User: An arginine sits on a loop just past an exposed strand of my target, a WGR domain-containing protein. How does this 85-residue minibinder meet that site?

Target: MRKHYHGTLLDGTRRIIANALIRVYLANSIKLARIYSEKYNLKSVWGARTKTDEGGSFGFFIETDDYRNKEQAFKVESFKRGFVNMVADEINI

Starting binder: MKKLKAKDYPIMVANIDKDGNGKDDKLEVFVALKDKIKITKKLTKKGLKATLSDTKDKIAKLTGKLNELSKDELLDIVEEALEEQ

The predicted pose of the binder on its target:
């Protein structure tokens, strides 16, 4: 079953942050998660990463069948030059 | 050496569709913070929980169901917290 995690990256003045790198890990680790760009596609995204678009929007899918632990938690990081890196750990999707 | 300002701290507003049915079930807001803040007093009034991550950049997580607060209301709460720096 695929779950969708999607959203918007903003700065502290509520301006969008376009073209920021989003990378997904297993919670509390540096081990990359397996993510997908679409609900039904067969291939995972190389390097467990996506980017915010011109509107600051990003998204990825998690396939629950890829994990032995059905309650597997994740860590989402954002990277953009000029910004503090965001690290959002222990995300339940 | 650059002094960090509020605009340098990202806010991530995320929606989670747990059933894959195109309907989002959960809204989360993550904010990198300069210092720990008293978000809890406002969020408990609105039925949300604040969590501080043990990171170098200090992150607050705001969690709630989509029908409890609008995205704009959550961002207003975050903006107030950032102004307390």
């Amino acid at each position: 079953m695929r779950k969708h995690y999607h959203g918007t990256l903003l700065d502290g003045t509520r301006r969008i942050i376009a073209n920021a790198l989003i990378r997904v890990y297993l919670a509390n680790s540096i081990k990359l998660a397996r993510i997908y760009s679409e609900k039904y596609n067969l291939k995972s995204v190389w390097g467990a990463r996506t980017k915010t678009d011109e509107g600051g929007s990003f998204g990825f899918f998690i396939e629950t069948d890829d994990y032995r632990n059905k309650e597997q938690a994740f860590k989402v990081e954002s990277f953009k030059r000029g910004f503090v890196n965001m690290v959002a750990d222990e995300i339940n999707i | 050496m650059k002094k960090l300002k509020a605009k340098d701290y990202p806010i991530m507003v995320a929606n989670i569709d747990k059933d894959g049915n195109g309907k989002d079930d959960k809204l989360e807001v993550f904010v990198a913070l300069k210092d720990k803040i008293k978000i809890t007093k406002k969020l408990t009034k609105k039925g949300l929980k604040a969590t501080l991550s043990d990171t170098k950049d200090k992150i607050a997580k705001l969690t709630g169901k989509l029908n409890e607060l609008s995205k704009d209301e959550l961002l207003d709460i975050v903006e107030e917290a950032l102004e307390e720096q």

Advisor: The binder's first strand pairs with the target strand running from His4 to Leu10, while acidic residues on the binder's helix form salt bridges with the target's Arg14. All structures and binding outcomes here are computed, not measured. Each variant is compared with the reference, the best design so far.

User: Is K7N/I11M/M12V likely to reinforce the interaction?

Advisor: No, it likely undermines it severely, and no reliable complex emerges. In the reference, binder Lys7 only grazes the target, Ile11 pairs with target Leu10, and Met12 nestles among target Tyr5, Leu9, Phe58, Val76 and Met86. Valine may be too short for that hydrophobic pocket, but no mutation is isolated.

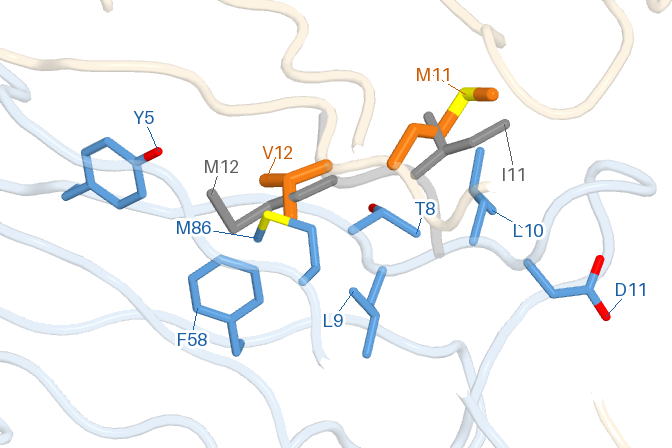
M12V and I11M near target Tyr5, Leu10 and Phe58, with old side chains gray, new ones orange and target residues blue. Dashes in these pictures mark polar contacts in a single prediction; some don't hold up in repeat predictions, and the text doesn't count them.

User: After S53T, how well does it bind?

Advisor: Probably better, so this becomes the reference. Binder Ser53 has no steady contact, whereas threonine brushes target Val87 and Asp89, and binder Lys2 gains a hydrogen bond to the backbone of target Gly82. Threonine's preference for strands may also help.

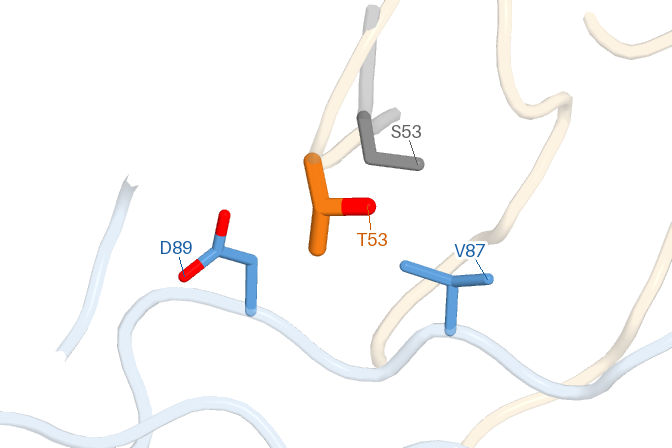
S53T beside target Val87 and Asp89.

User: How does A32G change binding?

Advisor: It is predicted to erode it. Binder Ala32 lightly touches target Val84 and Met86; glycine reaches only Met86. The Lys2 hydrogen bond goes too, as does binder Tyr9's contact with Val84. Removing the methyl group may loosen this corner.

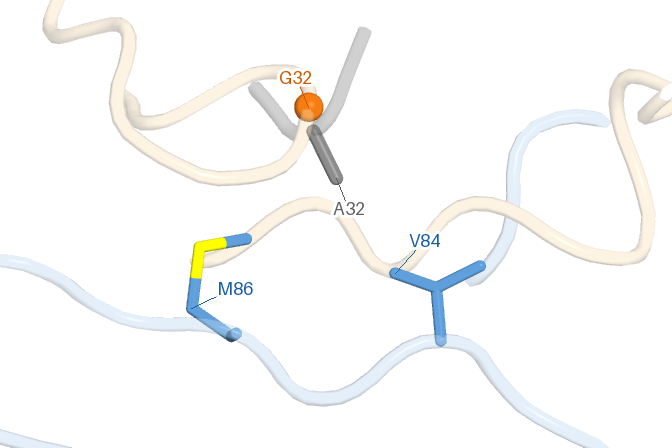
A32G beside target Val84 and Met86.

User: What affinity change is expected for A14F/D19F/L75D?

Advisor: A large decrease, with no trustworthy placement of the binder. In the reference, binder Ala14 rests against target Tyr5, Asp19 skims target Met1, and Leu75 lies against target Leu10 and Arg14. Crowding at 14 or charge replacing a greasy contact at 75 could be responsible.

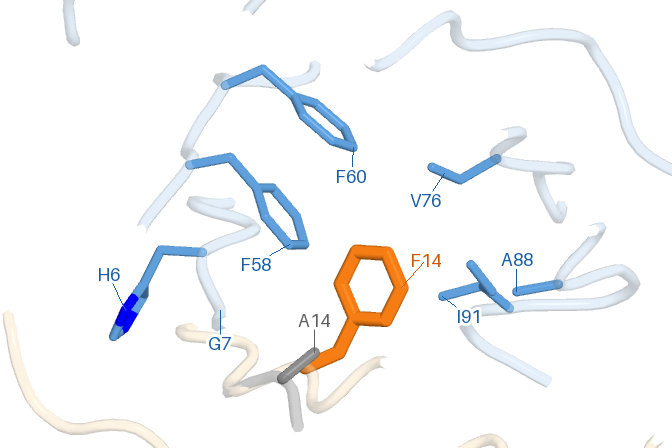
A14F near target His6, Phe58 and Ile91.

User: Would M12D leave binding unaffected?

Advisor: No, predicted binding drops sharply, and the complex becomes uncertain. Binder Met12 fills the pocket around target Phe58 and Met86. Aspartate is shorter and charged, and burying it there would presumably be costly.

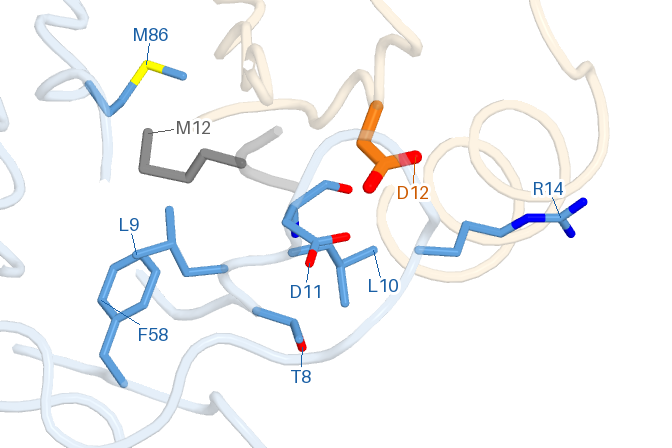
M12D, laid onto the earlier design's pose, near target Leu9, Phe58 and Met86.

User: True or false: A6S/Y9R/D17E changes binding very little.

Advisor: False; modelled binding deteriorates greatly. Binder residue 6 loses its backbone hydrogen bond to target Gly12, and Arg9 lacks the tyrosine's contact with target Val84. Binder Glu17 keeps its backbone pairing with target His4 and adds some packing, apparently too little to compensate.

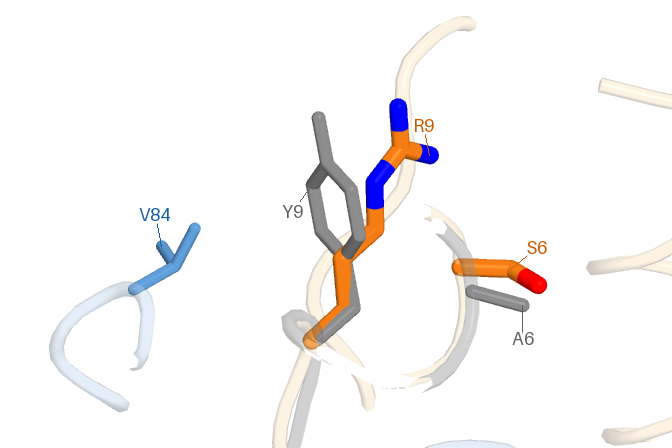
Y9R and A6S, with target Val84.

User: Is I16W/L75E/E79S likely to strengthen the interaction?

Advisor: No, it likely weakens it. Binder Trp16 meets target Tyr5 and Ile93 just as isoleucine does. On the helix, however, Glu75 gives up leucine's packing against target Leu10 and Arg14, and the salt bridges from binder residues 79 and 72 to Arg14 vanish. That looser hold on the arginine is a plausible cause.

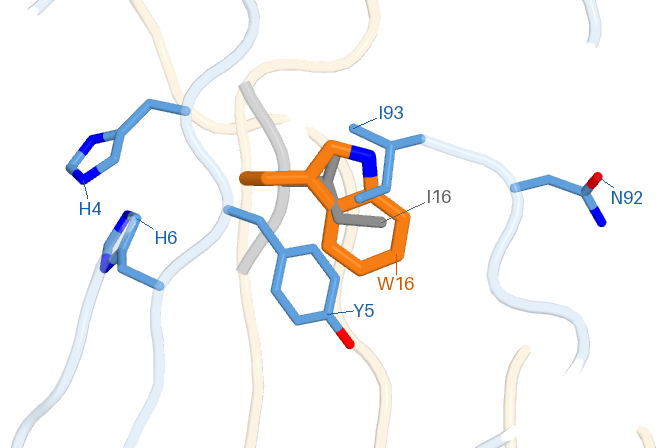
I16W near target Tyr5 and Ile93.

User: How well does it bind after P10T/N15S/A32G?

Advisor: Probably better than before, and all three mutations join S53T in the reference. Binder Thr10 hydrogen-bonds to the backbone of target Val84, which proline cannot do, though it loses contact with Leu9 and Met86. Binder Ser15 still pairs with target His6, Gly32 remains peripheral, and Lys56 now engages target Asn28 and Asp89. A32G alone is unfavorable, so its effect may be outweighed or depend on its companions.

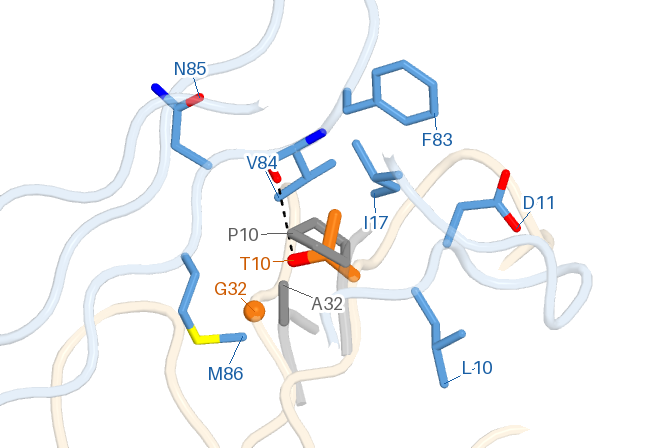
P10T and A32G near target Val84, Asn85 and Met86.

User: What does Y9H do to binding?

Advisor: It erodes predicted binding badly. Like tyrosine, binder His9 lies against target Gly12 and hydrogen-bonds to it through the backbone, so the contacts don't explain the drop.

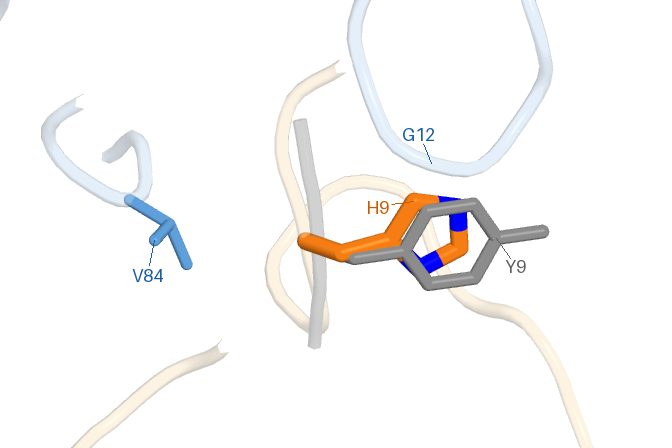
Y9H with target Gly12 and Val84.

User: What is the expected affinity change for Y9R/A14L/K56Q?

Advisor: A decrease. Binder Leu14 reaches beyond target Tyr5 to His6, Phe58 and Ile91, but Arg9 stops resting on target Gly12, and Gln56 loses the hydrogen bond to target Asn28 and the salt bridge to Asp89. Those losses may outweigh the added packing.

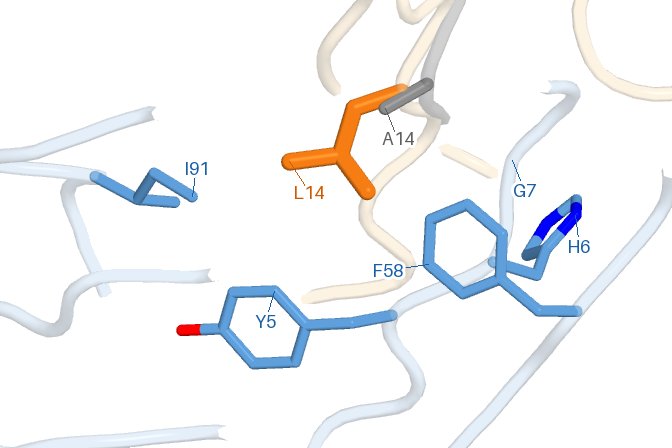
A14L among target Tyr5, His6, Phe58 and Ile91.

User: Is it true that D8M leaves binding unaffected?

Advisor: No, binding is predicted to fall steeply. Either side chain in this binder loop only grazes target Val84, but binder Lys56 loses its links to target Asn28 and Asp89. The effect may be indirect, perhaps through the loop's shape.

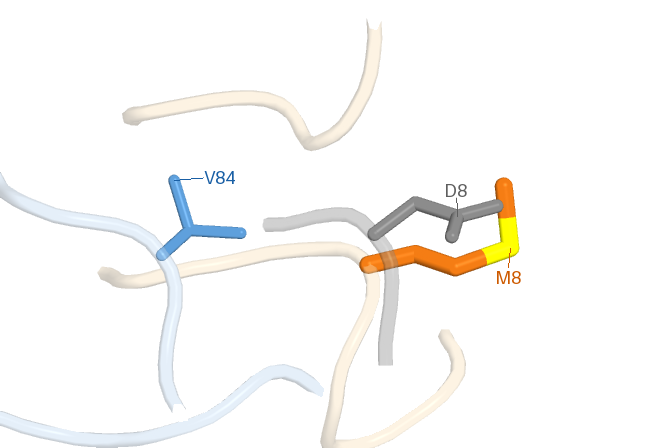
D8M beside target Val84.

User: True or false: D54N makes little difference.

Advisor: False; predicted binding improves, and the reference takes on D54N. Binder residue 54 has no steady target contact either way. Elsewhere, binder Lys34 settles against target Val84 and Lys56 against Asp89, while Tyr9 loses its hydrogen bond to target Gly12. Removing a negative charge might suit the target's acidic Asp89 and Glu90.

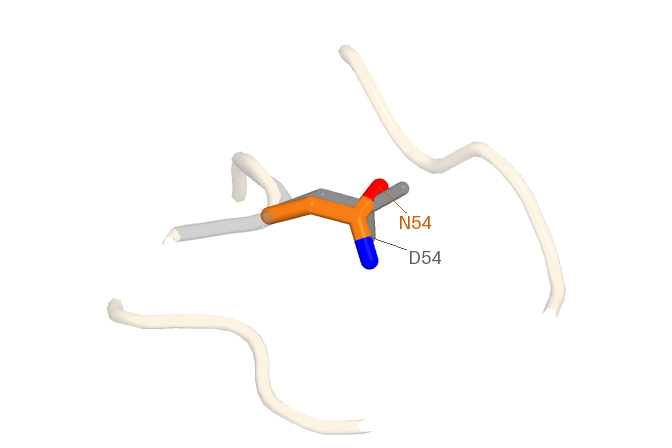
D54N, with no target residue close enough to be drawn.

User: Is A6S likely to reinforce the interaction?

Advisor: No, it likely leaves it as is, and the reference keeps alanine. Binder Ser6 retains both the backbone hydrogen bond and the close fit with target Gly12. This hints that Y9R or D17E accounts for the drop with A6S/Y9R/D17E, although the reference differs.

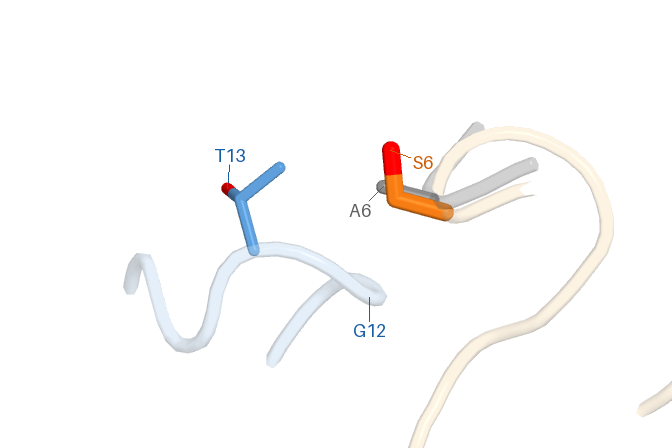
A6S beside target Gly12 and Thr13.

User: After A6Q/T10F/D72W, how well does it bind?

Advisor: Probably far less well, and no dependable arrangement is found. In the reference, binder Ala6 sits against target Gly12, Thr10 hydrogen-bonds to target Val84, and Asp72 forms a salt bridge with target Arg14. The replacements add bulk and remove the hydroxyl and the charge; any could be to blame.

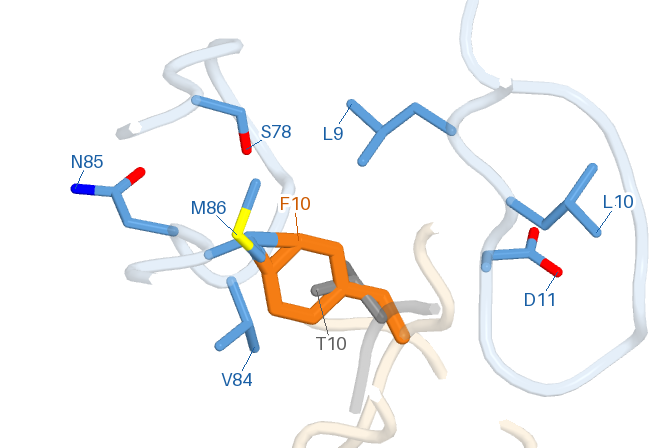
T10F near target Leu9, Val84 and Met86.

User: Briefly, how does M12Y change binding?

Advisor: It is computed to weaken it greatly. Binder Tyr12 keeps methionine's contacts with target Phe58, Val76 and Met86, and trades Tyr5 for Leu9 and Ala88. A rigid ring with a polar tip probably fits this pocket less well than a flexible chain.

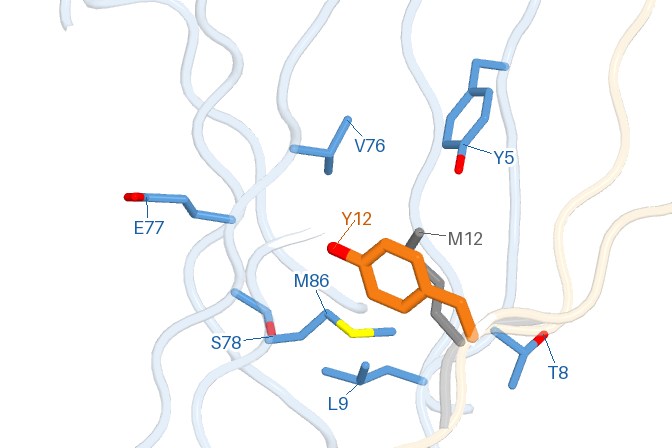
M12Y among target Tyr5, Leu9, Val76 and Met86.

User: What affinity change should I expect from K71L?

Advisor: A large predicted decrease. Lys71 on the binder's helix lies against target Leu10, which leucine hardly reaches. Binder Leu75 picks up that contact, but Met12 loses target Tyr5, and Ile59 loses target Val87 and Ala88, suggesting a wider shift.

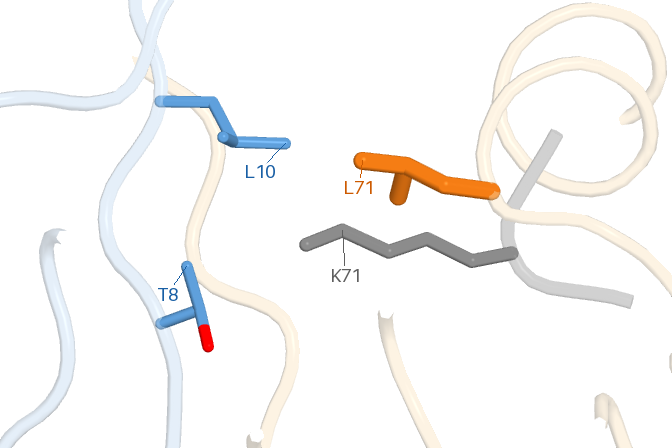
K71L near target Thr8 and Leu10.

User: Would binding be unaffected by M12S?

Advisor: No, modelled binding drops heavily. Binder Ser12 touches only target Met86, abandoning Tyr5, Phe58 and Val76. The small polar side chain presumably leaves the pocket underfilled.

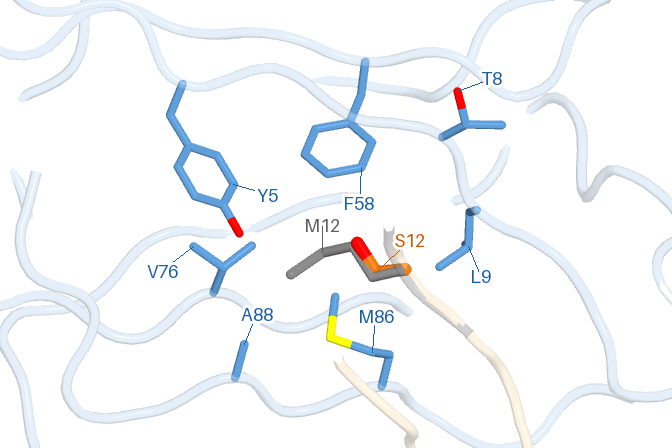
M12S near target Tyr5, Phe58, Val76 and Met86.

User: Which design is best overall?

Advisor: The one carrying P10T/N15S/A32G/S53T/D54N. It is predicted to bind far better than the start, with a confidently modelled interface.

Final binder: MKKLKAKDYTIMVASIDKDGNGKDDKLEVFVGLKDKIKITKKLTKKGLKATLTNTKDKIAKLTGKLNELSKDELLDIVEEALEEQ

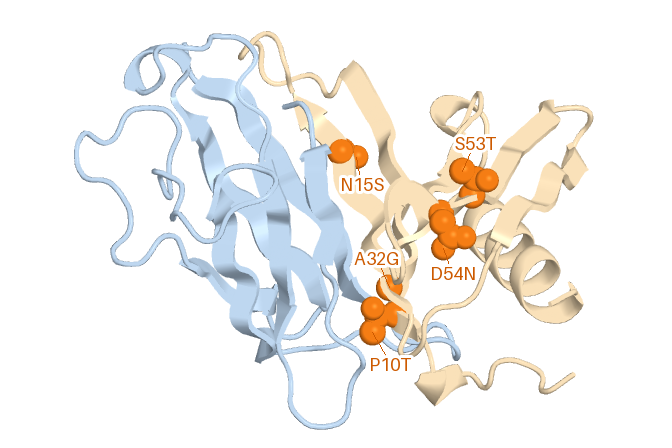
The final complex, with the target pale blue, the binder pale orange and side chains that differ from the start as orange spheres.

User: So what does this target want from a binder?

Advisor: The predictions favor a strand whose backbone pairs with target His4, His6, Thr8 and Leu10, with a flexible hydrophobic side chain, binder Met12, filling the pocket around target Phe58. Charged, small or aromatic replacements there all fare poorly. Binder Ile16, Phe30 and Ile59 extend the hydrophobic contact over target Tyr5, Met86, Ala88 and Ile91.

Around that core, the best design uses acidic binder residues at 72, 76 and 79 for target Arg14, Thr10 for the backbone of target Val84, and Lys56 for target Asn28 and Glu90, though none of these positions is varied alone. Single mutations favor threonine at binder position 53 and asparagine at 54, and allow alanine or serine at 6. They also argue against casually replacing binder Asp8, Tyr9 or Lys71, whose modest contacts understate their predicted importance.